# Tuning a minibinder against a DUF6881 domain-containing protein

The most distinctive residue of this site is a tryptophan on one of the target's β-strands, with other hydrophobic side chains nearby and acidic loops at the edges. The target is a DUF6881 domain-containing protein from Enterobacterales, possibly just one domain of it, and the binder is a helical miniprotein of 67 residues.

Target sequence: MKYIKVHWDHLFDDEPTELYSEIDDSRYEVRKVEVFSTGELIFSDQSTPKDISTLGELPIPSLNEINKDSQFKAIYIDADEFENVWIKAIKK

Starting binder: QEQQELEELEAALAGMSPEEFERRAEIMVWAMGLPEEDYERILAGDYSSPAERSVGIRVRRRMLAAQ

Here is the predicted structure of the unmutated complex.
């Protein structure tokens, strides 16, 4: 598994400002946490109903491709950092 | 009117190569949490319903905000 944090620099109030992703060896997203400017956390995993899930349905592009767009800043993170935000999201 | 706004957004993005549009749209669809079907419609330019036009407008607005 790899773990990605993407900062999304925007002024919209209905899109996340941070996205956390757990991706498998084929780069498919298996868990996702979205963080909004209000501090709200929304999570999705493979058990989340498709009509409310925000899991990506395509392989996640490389970080170099994501970083070409100036709105995004993408880095790899370790599993512990992802797990900390995941636990916050599911505990609500 | 939504159709006029969509045409204006498409014109504003017309300088982008098809390959660059596809790449940026794929990333935007992921960030917005949209399904693969919406990505396919965005690439095809198929906006036959008000709901499909609204998604096309939202995605293109966010793509232009990157500029």
């Amino acid at each position: 598994m790899k773990y990605i944090k993407v900062h999304w620099d925007h002024l919209f109030d209905d899109e996340p400002t941070e996205l956390y992703s757990e991706i498998d060896d084929s780069r498919y997203e298996v868990r996702k946490v979205e963080v909004f400017s209000t501090g709200e956390l929304i999570f999705s995993d493979q058990s989340t109903p498709k009509d409310i899930s925000t899991l990506g349905e395509l392989p996640i592009p490389s970080l170099n491709e994501i970083n070409k767009d100036s709105q995004f800043k993408a880095i790899y993170i370790d599993a512990d950092e992802f797990e900390n935000v995941w636990i916050k999201a599911i505990k609500k | 009117q939504e159709q006029q706004e969509l045409e204006e957004l498409e014109a504003a993005l017309a300088g982008m190569s098809p390959e660059e549009f596809e790449r940026r749209a794929e990333i935007m669809v992921w960030a917005m949490g949209l399904p693969e079907e919406d990505y396919e419609r965005i690439l095809a330019g198929d906006y036959s319903s008000p709901a499909e036009r609204s998604v096309g407008i939202r995605v293109r607005r966010r793509m232009l905000a990157a500029q």

All structures here are computed, and each outcome is a prediction of how binding changes, with no measurement behind it. Every variant is built on the running best, and its mutations carry forward only if it takes that place.

## 1. Q1→S/A12→E

Neither Q1, at the binder's N-terminus, nor A12, in helix 1, keeps in touch with the target. The variant scores above the starting design and becomes the running best. The new residues also make no lasting contact, so the interface does not explain the gain.

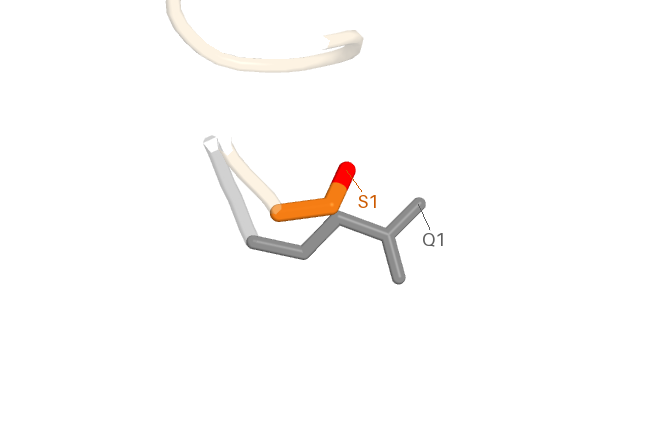
Q1→S, with the old side chain gray and the new one orange; target residues, blue in close-ups, are too distant to appear. Only one of the repeated predictions is pictured each time, with dashes for its possible hydrogen bonds; only those that persist from model to model count as bonds in the text.

## 2. M28→G/P35→N

M28 in binder helix 2 rests against target W8 and F72, while P35 in the following loop grazes target E57. The pair is predicted to be strongly deleterious, and the binder can no longer be placed reliably. Glycine probably both strips cover from the aromatic rings and loosens the helix, though losing the proline may contribute.

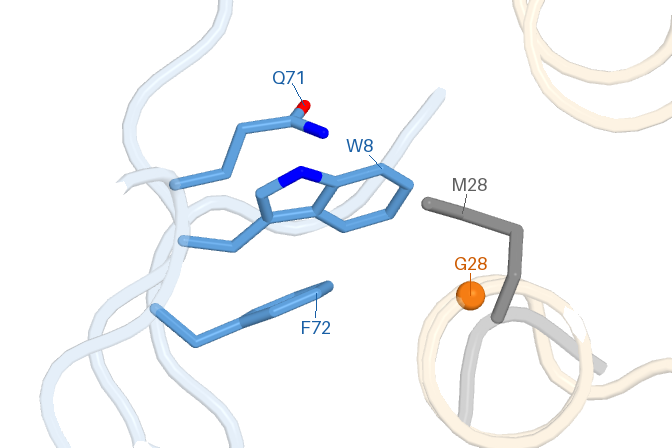
M28→G beside target W8, Q71 and F72.

## 3. W30→F/E36→Y

W30 in helix 2 lies among target V6, L19, E29, K32 and I60, with a hydrogen bond to E29 and a backbone one to K32. E36 in helix 3 touches target L58 and has a backbone hydrogen bond to target E57. This variant scores below the running best.

Y36 keeps both interactions, but F30 loses target L19 and E29 while picking up P61. The smaller ring, which lacks the indole NH donor, is the likelier cause.

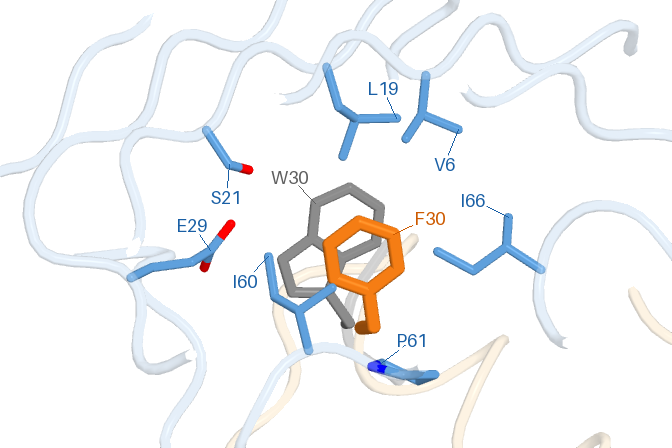
W30→F among target V6, L19, E29, I60 and P61.

## 4. A31→E/R58→K

A31 in helix 2 sits against target W8 and F72, and R58 in helix 4 forms a salt bridge with target E15. The combination is predicted to be severely damaging. E31 still meets both rings, which probably means burying a carboxylate at a high desolvation cost. K58 switches to target D14 and may share the blame.

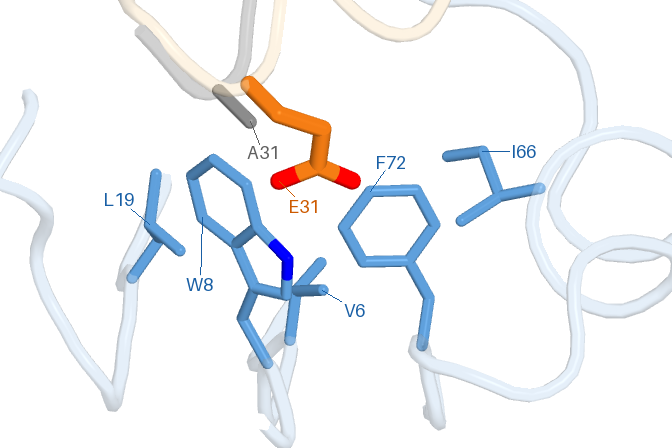
A31→E with target V6, W8, L19, I66 and F72.

## 5. M32→A/M63→L

M32 in helix 2 leans on target W8, whereas M63 in helix 4 only brushes target Q71. Together the mutations are predicted to be deleterious. A32 hardly reaches target W8 or E15, and L63 remains marginal, which points to lost packing on the tryptophan.

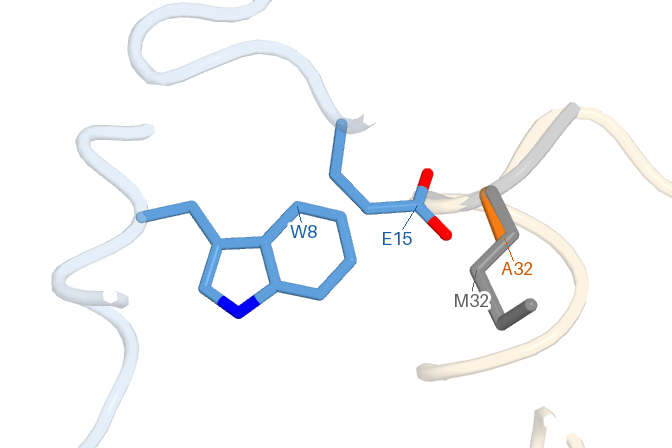
M32→A next to target W8 and E15.

## 6. Y39→Q

Y39 in helix 3 covers target L58. With glutamine there, the design scores below the running best. Q39 scarcely meets the leucine, and binder W30 loses its packing against target K32. A broad aromatic face probably suits this hydrophobic loop residue better than a flexible amide does.

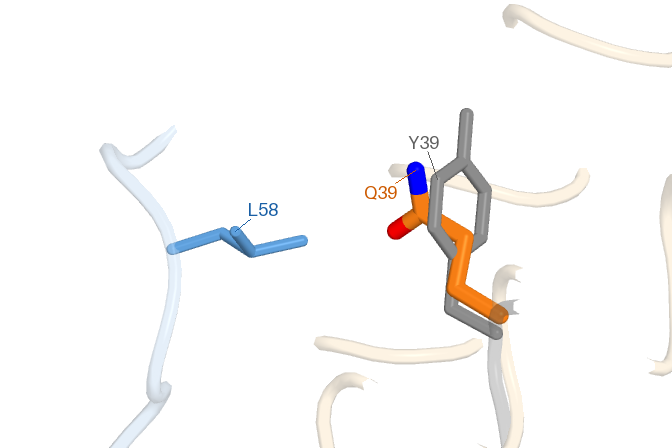
Y39→Q opposite target L58.

## 7. W30→R/M63→V

W30 fills the pocket around target V6, L19 and I60, and M63 is at the fringe near target Q71. The variant scores far below the running best, with no dependable binding geometry. Arginine could in principle pair with target E29, but its charge is probably a poor match for the pocket's aliphatic lining.

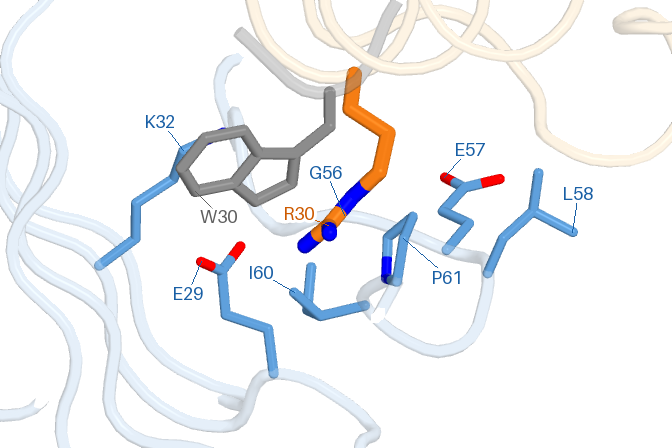
W30→R overlaid on the earlier design's pose, near target E29, K32, E57 and I60.

## 8. A31→S/A66→D

A31 contacts target W8 and F72, and A66 in the binder's tail touches target Q71. These mutations are predicted to be damaging. S31 stays against the rings, binder M28 slips off target W8, and D66 lands near target D69. A buried hydroxyl, repulsion between the aspartates, or both could be responsible.

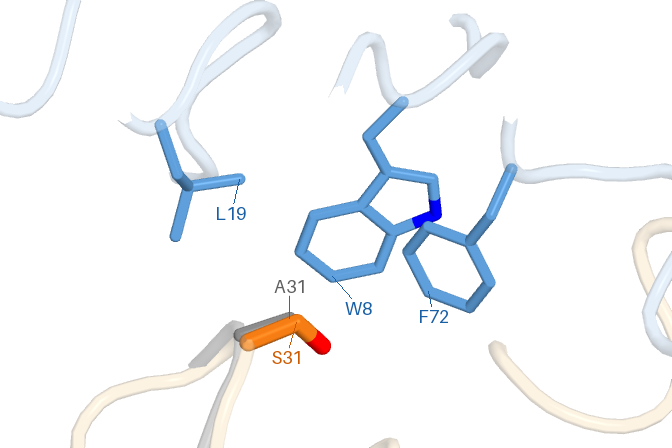
A31→S facing target W8, L19 and F72.

## 9. W30→D/M32→Y

W30 donates a hydrogen bond to target E29 from within its pocket, and M32 adjoins target W8. Replacing both is predicted to be highly deleterious, and the modelled complex becomes uncertain. Aspartate would leave the pocket largely empty and bring negative charge toward a glutamate. The tyrosine's effect cannot be separated from that.

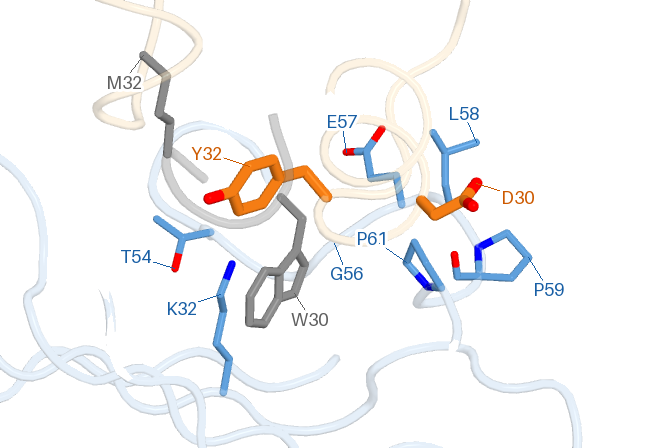
W30→D/M32→Y superimposed on the earlier design's pose, with target K32, E57, L58 and P61.

## 10. R23→S/R62→V

R23 in helix 2 pairs with target E65 and lies against the like-charged target K68. R62 in helix 4 stretches along target W8 and F12 and forms salt bridges with D14 and E15. The result scores below the running best.

S23 hydrogen-bonds to target E65, and V62 retains the aromatic contacts, but neither can form a salt bridge. Losing the pairing with the acidic loop is a plausible cause, although it is not isolated.

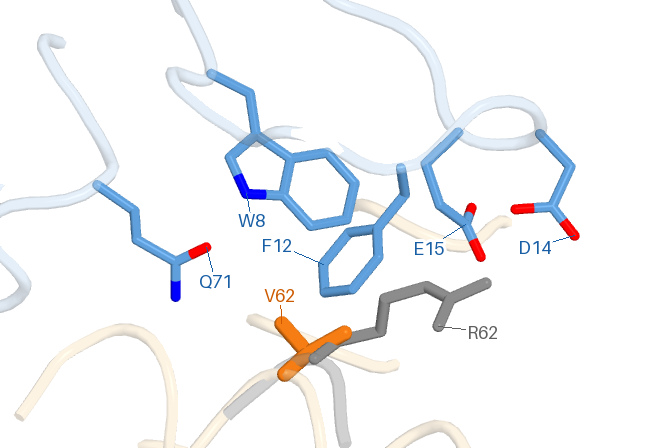
R62→V amid target W8, F12, D14, E15 and Q71.

## 11. R23→L

Here R23, with its mixed neighbours in target E65 and K68, changes alone. Leucine is predicted to be beneficial and joins the running best. L23 nestles against target P61 and E65, and binder E26 also gains contact with that proline. Nonpolar packing and relief from the lysine's charge seem to outweigh an exposed salt bridge.

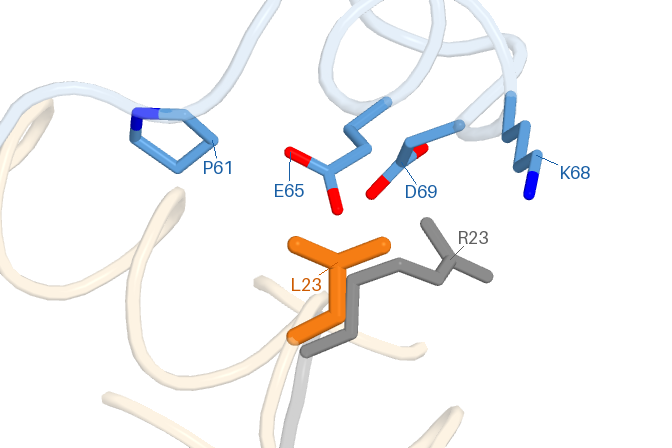
R23→L alongside target P61, E65, K68 and D69.

## 12. A66→G

In the current running best, the tail residue A66 has no persistent target contact. The glycine variant scores far below it and yields no trustworthy placement. Extra flexibility might fray the end of helix 4, but the contacts do not account for so large a drop.

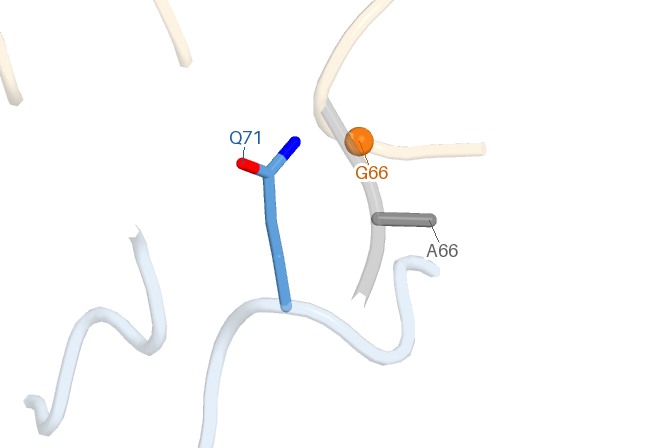
A66→G near target Q71.

## 13. R24→M/R58→K

Both arginines form salt bridges, R24 in helix 2 with target D69 and R58 with target E15. Exchanging them is predicted to be very damaging. M24 touches D69 without pairing with its charge, while K58 bridges to target D14 and E15. The lost D69 bridge is a natural suspect, but R58→K also appeared in variant 4 and cannot be cleared.

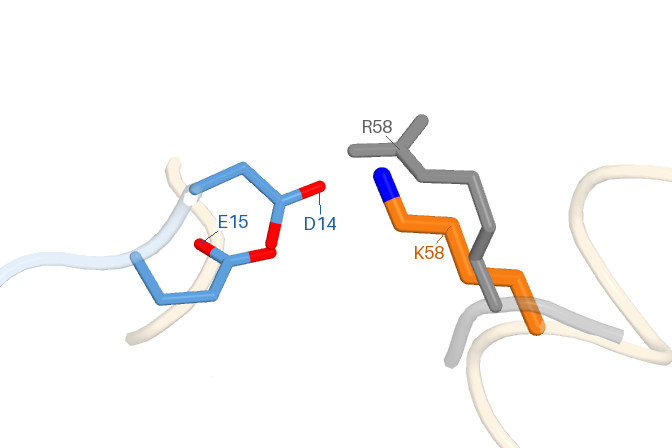
R58→K with target D14 and E15.

## 14. E26→Q

E26 in helix 2 lies over target L58 and P61. The mutation is predicted to be neutral, so the running best stands. Q26 keeps the proline contact and trades the leucine for a hydrogen bond to the backbone of target P59. The negative charge appears dispensable.

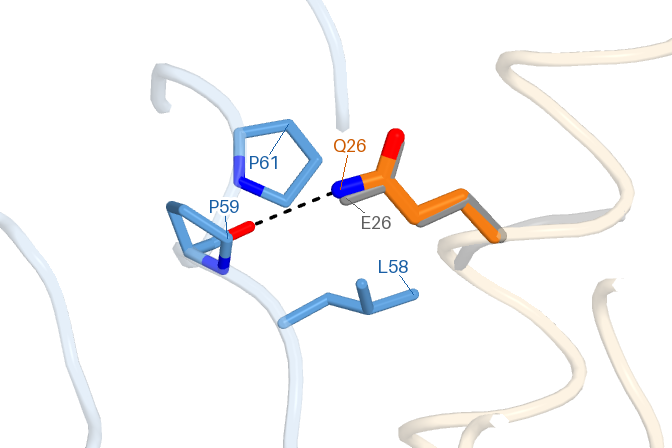
E26→Q by target L58, P59 and P61.

## 15. E26→Q/E36→P

The same mutation over target L58 and P61 is combined with one at E36, which sits by target E57 and L58. The pair is predicted to be tolerated, with no real gain, and is not kept. Q26 again bonds to the backbone of target P59. P36 touches target E57 but gives up the backbone hydrogen bond and L58, perhaps cancelling the benefit of removing charge repulsion.

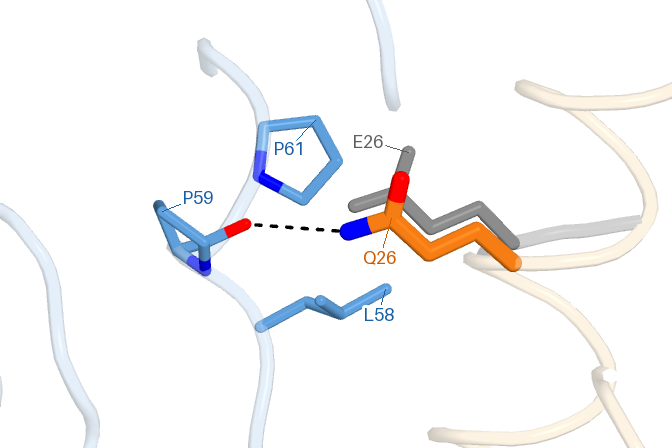
E26→Q in the double mutant, with target L58, P59 and P61.

## 16. E36→R/R41→S

E36 holds its negative charge close to target E57, while R41, also in helix 3, has no stable target partner. This combination is predicted to be advantageous and becomes the running best.

R36 preserves the backbone hydrogen bond and lies along target E57 and L58, though no salt bridge appears. Binder A31 and M32 add contacts with target L19 and E15, respectively. Removing repulsion while keeping the packing is the likely explanation, but S41 may contribute.

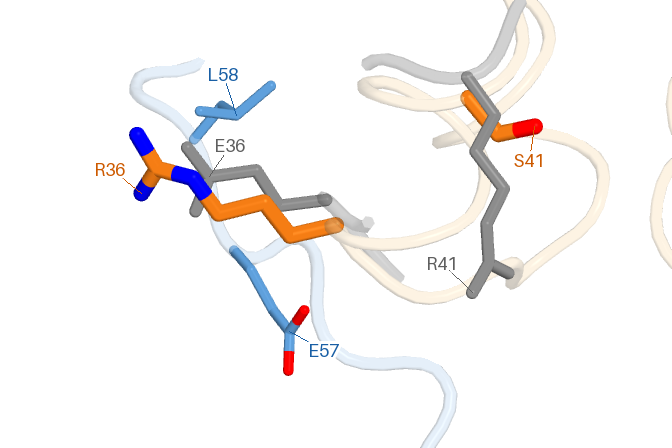
E36→R/R41→S with target E57 and L58.

## 17. L23→R

L23, seated against target P61 and E65, reverts to arginine. The reversion scores below the running best. The salt bridge with target E65 returns, but this position loses the proline contact. As in variant 11, nonpolar packing seems worth more here than the ion pair.

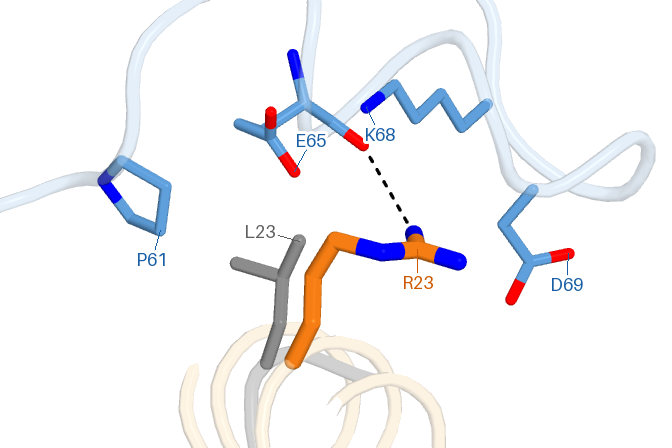
L23→R beside target P61, E65, K68 and D69.

## 18. R24→N/M32→K

R24 pairs with target D69, and M32 now touches target W8 and E15. The variant is predicted to be strongly deleterious, leaving no reliable complex to inspect. Asparagine cannot supply the salt bridge, and lysine may be too polar beside the tryptophan, so either could be at fault.

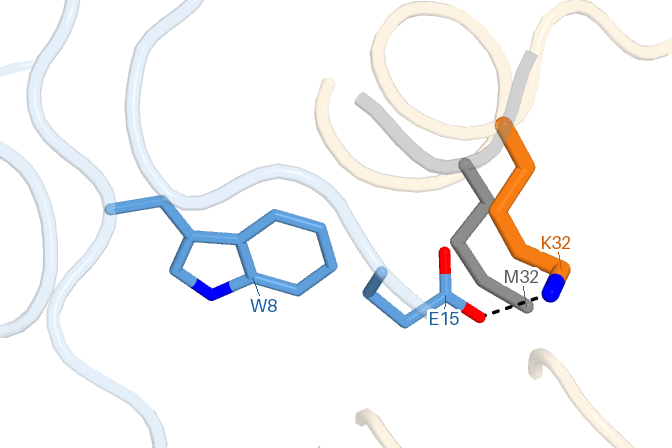
M32→K near target W8 and E15.

## What the target wants from a binder

The overall best is variant 16, which carries Q1→S/A12→E/R23→L/E36→R/R41→S. It scores far above the start, and its interface is predicted with confidence.

Final binder: SEQQELEELEAELAGMSPEEFELRAEIMVWAMGLPREDYESILAGDYSSPAERSVGIRVRRRMLAAQ

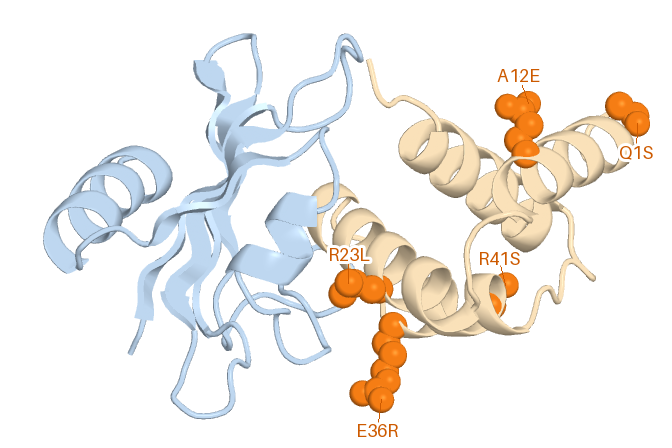
The final complex, with the target pale blue, the binder pale orange and side chains that differ from the start as orange spheres.

The predictions favor a hydrophobic face on binder helix 2. Tryptophan at 30 fills the pocket of target V6, L19 and I60 and bonds to E29. Binder I27, M28, a small nonpolar A31 and M32 cover the patch around target W8 and F72. At the edges, single mutations support leucine at 23 against target P61 and tyrosine at 39 against target L58, while position 26 accepts glutamate or glutamine.

Around that core, the favored design meets acidic residues with arginines: binder R24 at target D69, R36 at target E57, and R58 and R62 at the target's D14–E15 loop. This evidence comes from paired mutations, as does that for the core, so individual contributions are less certain.

The predictions argue against shrinking the core side chains or making them polar, giving up the salt bridges to the acidic loops, and putting glycine at binder position 66.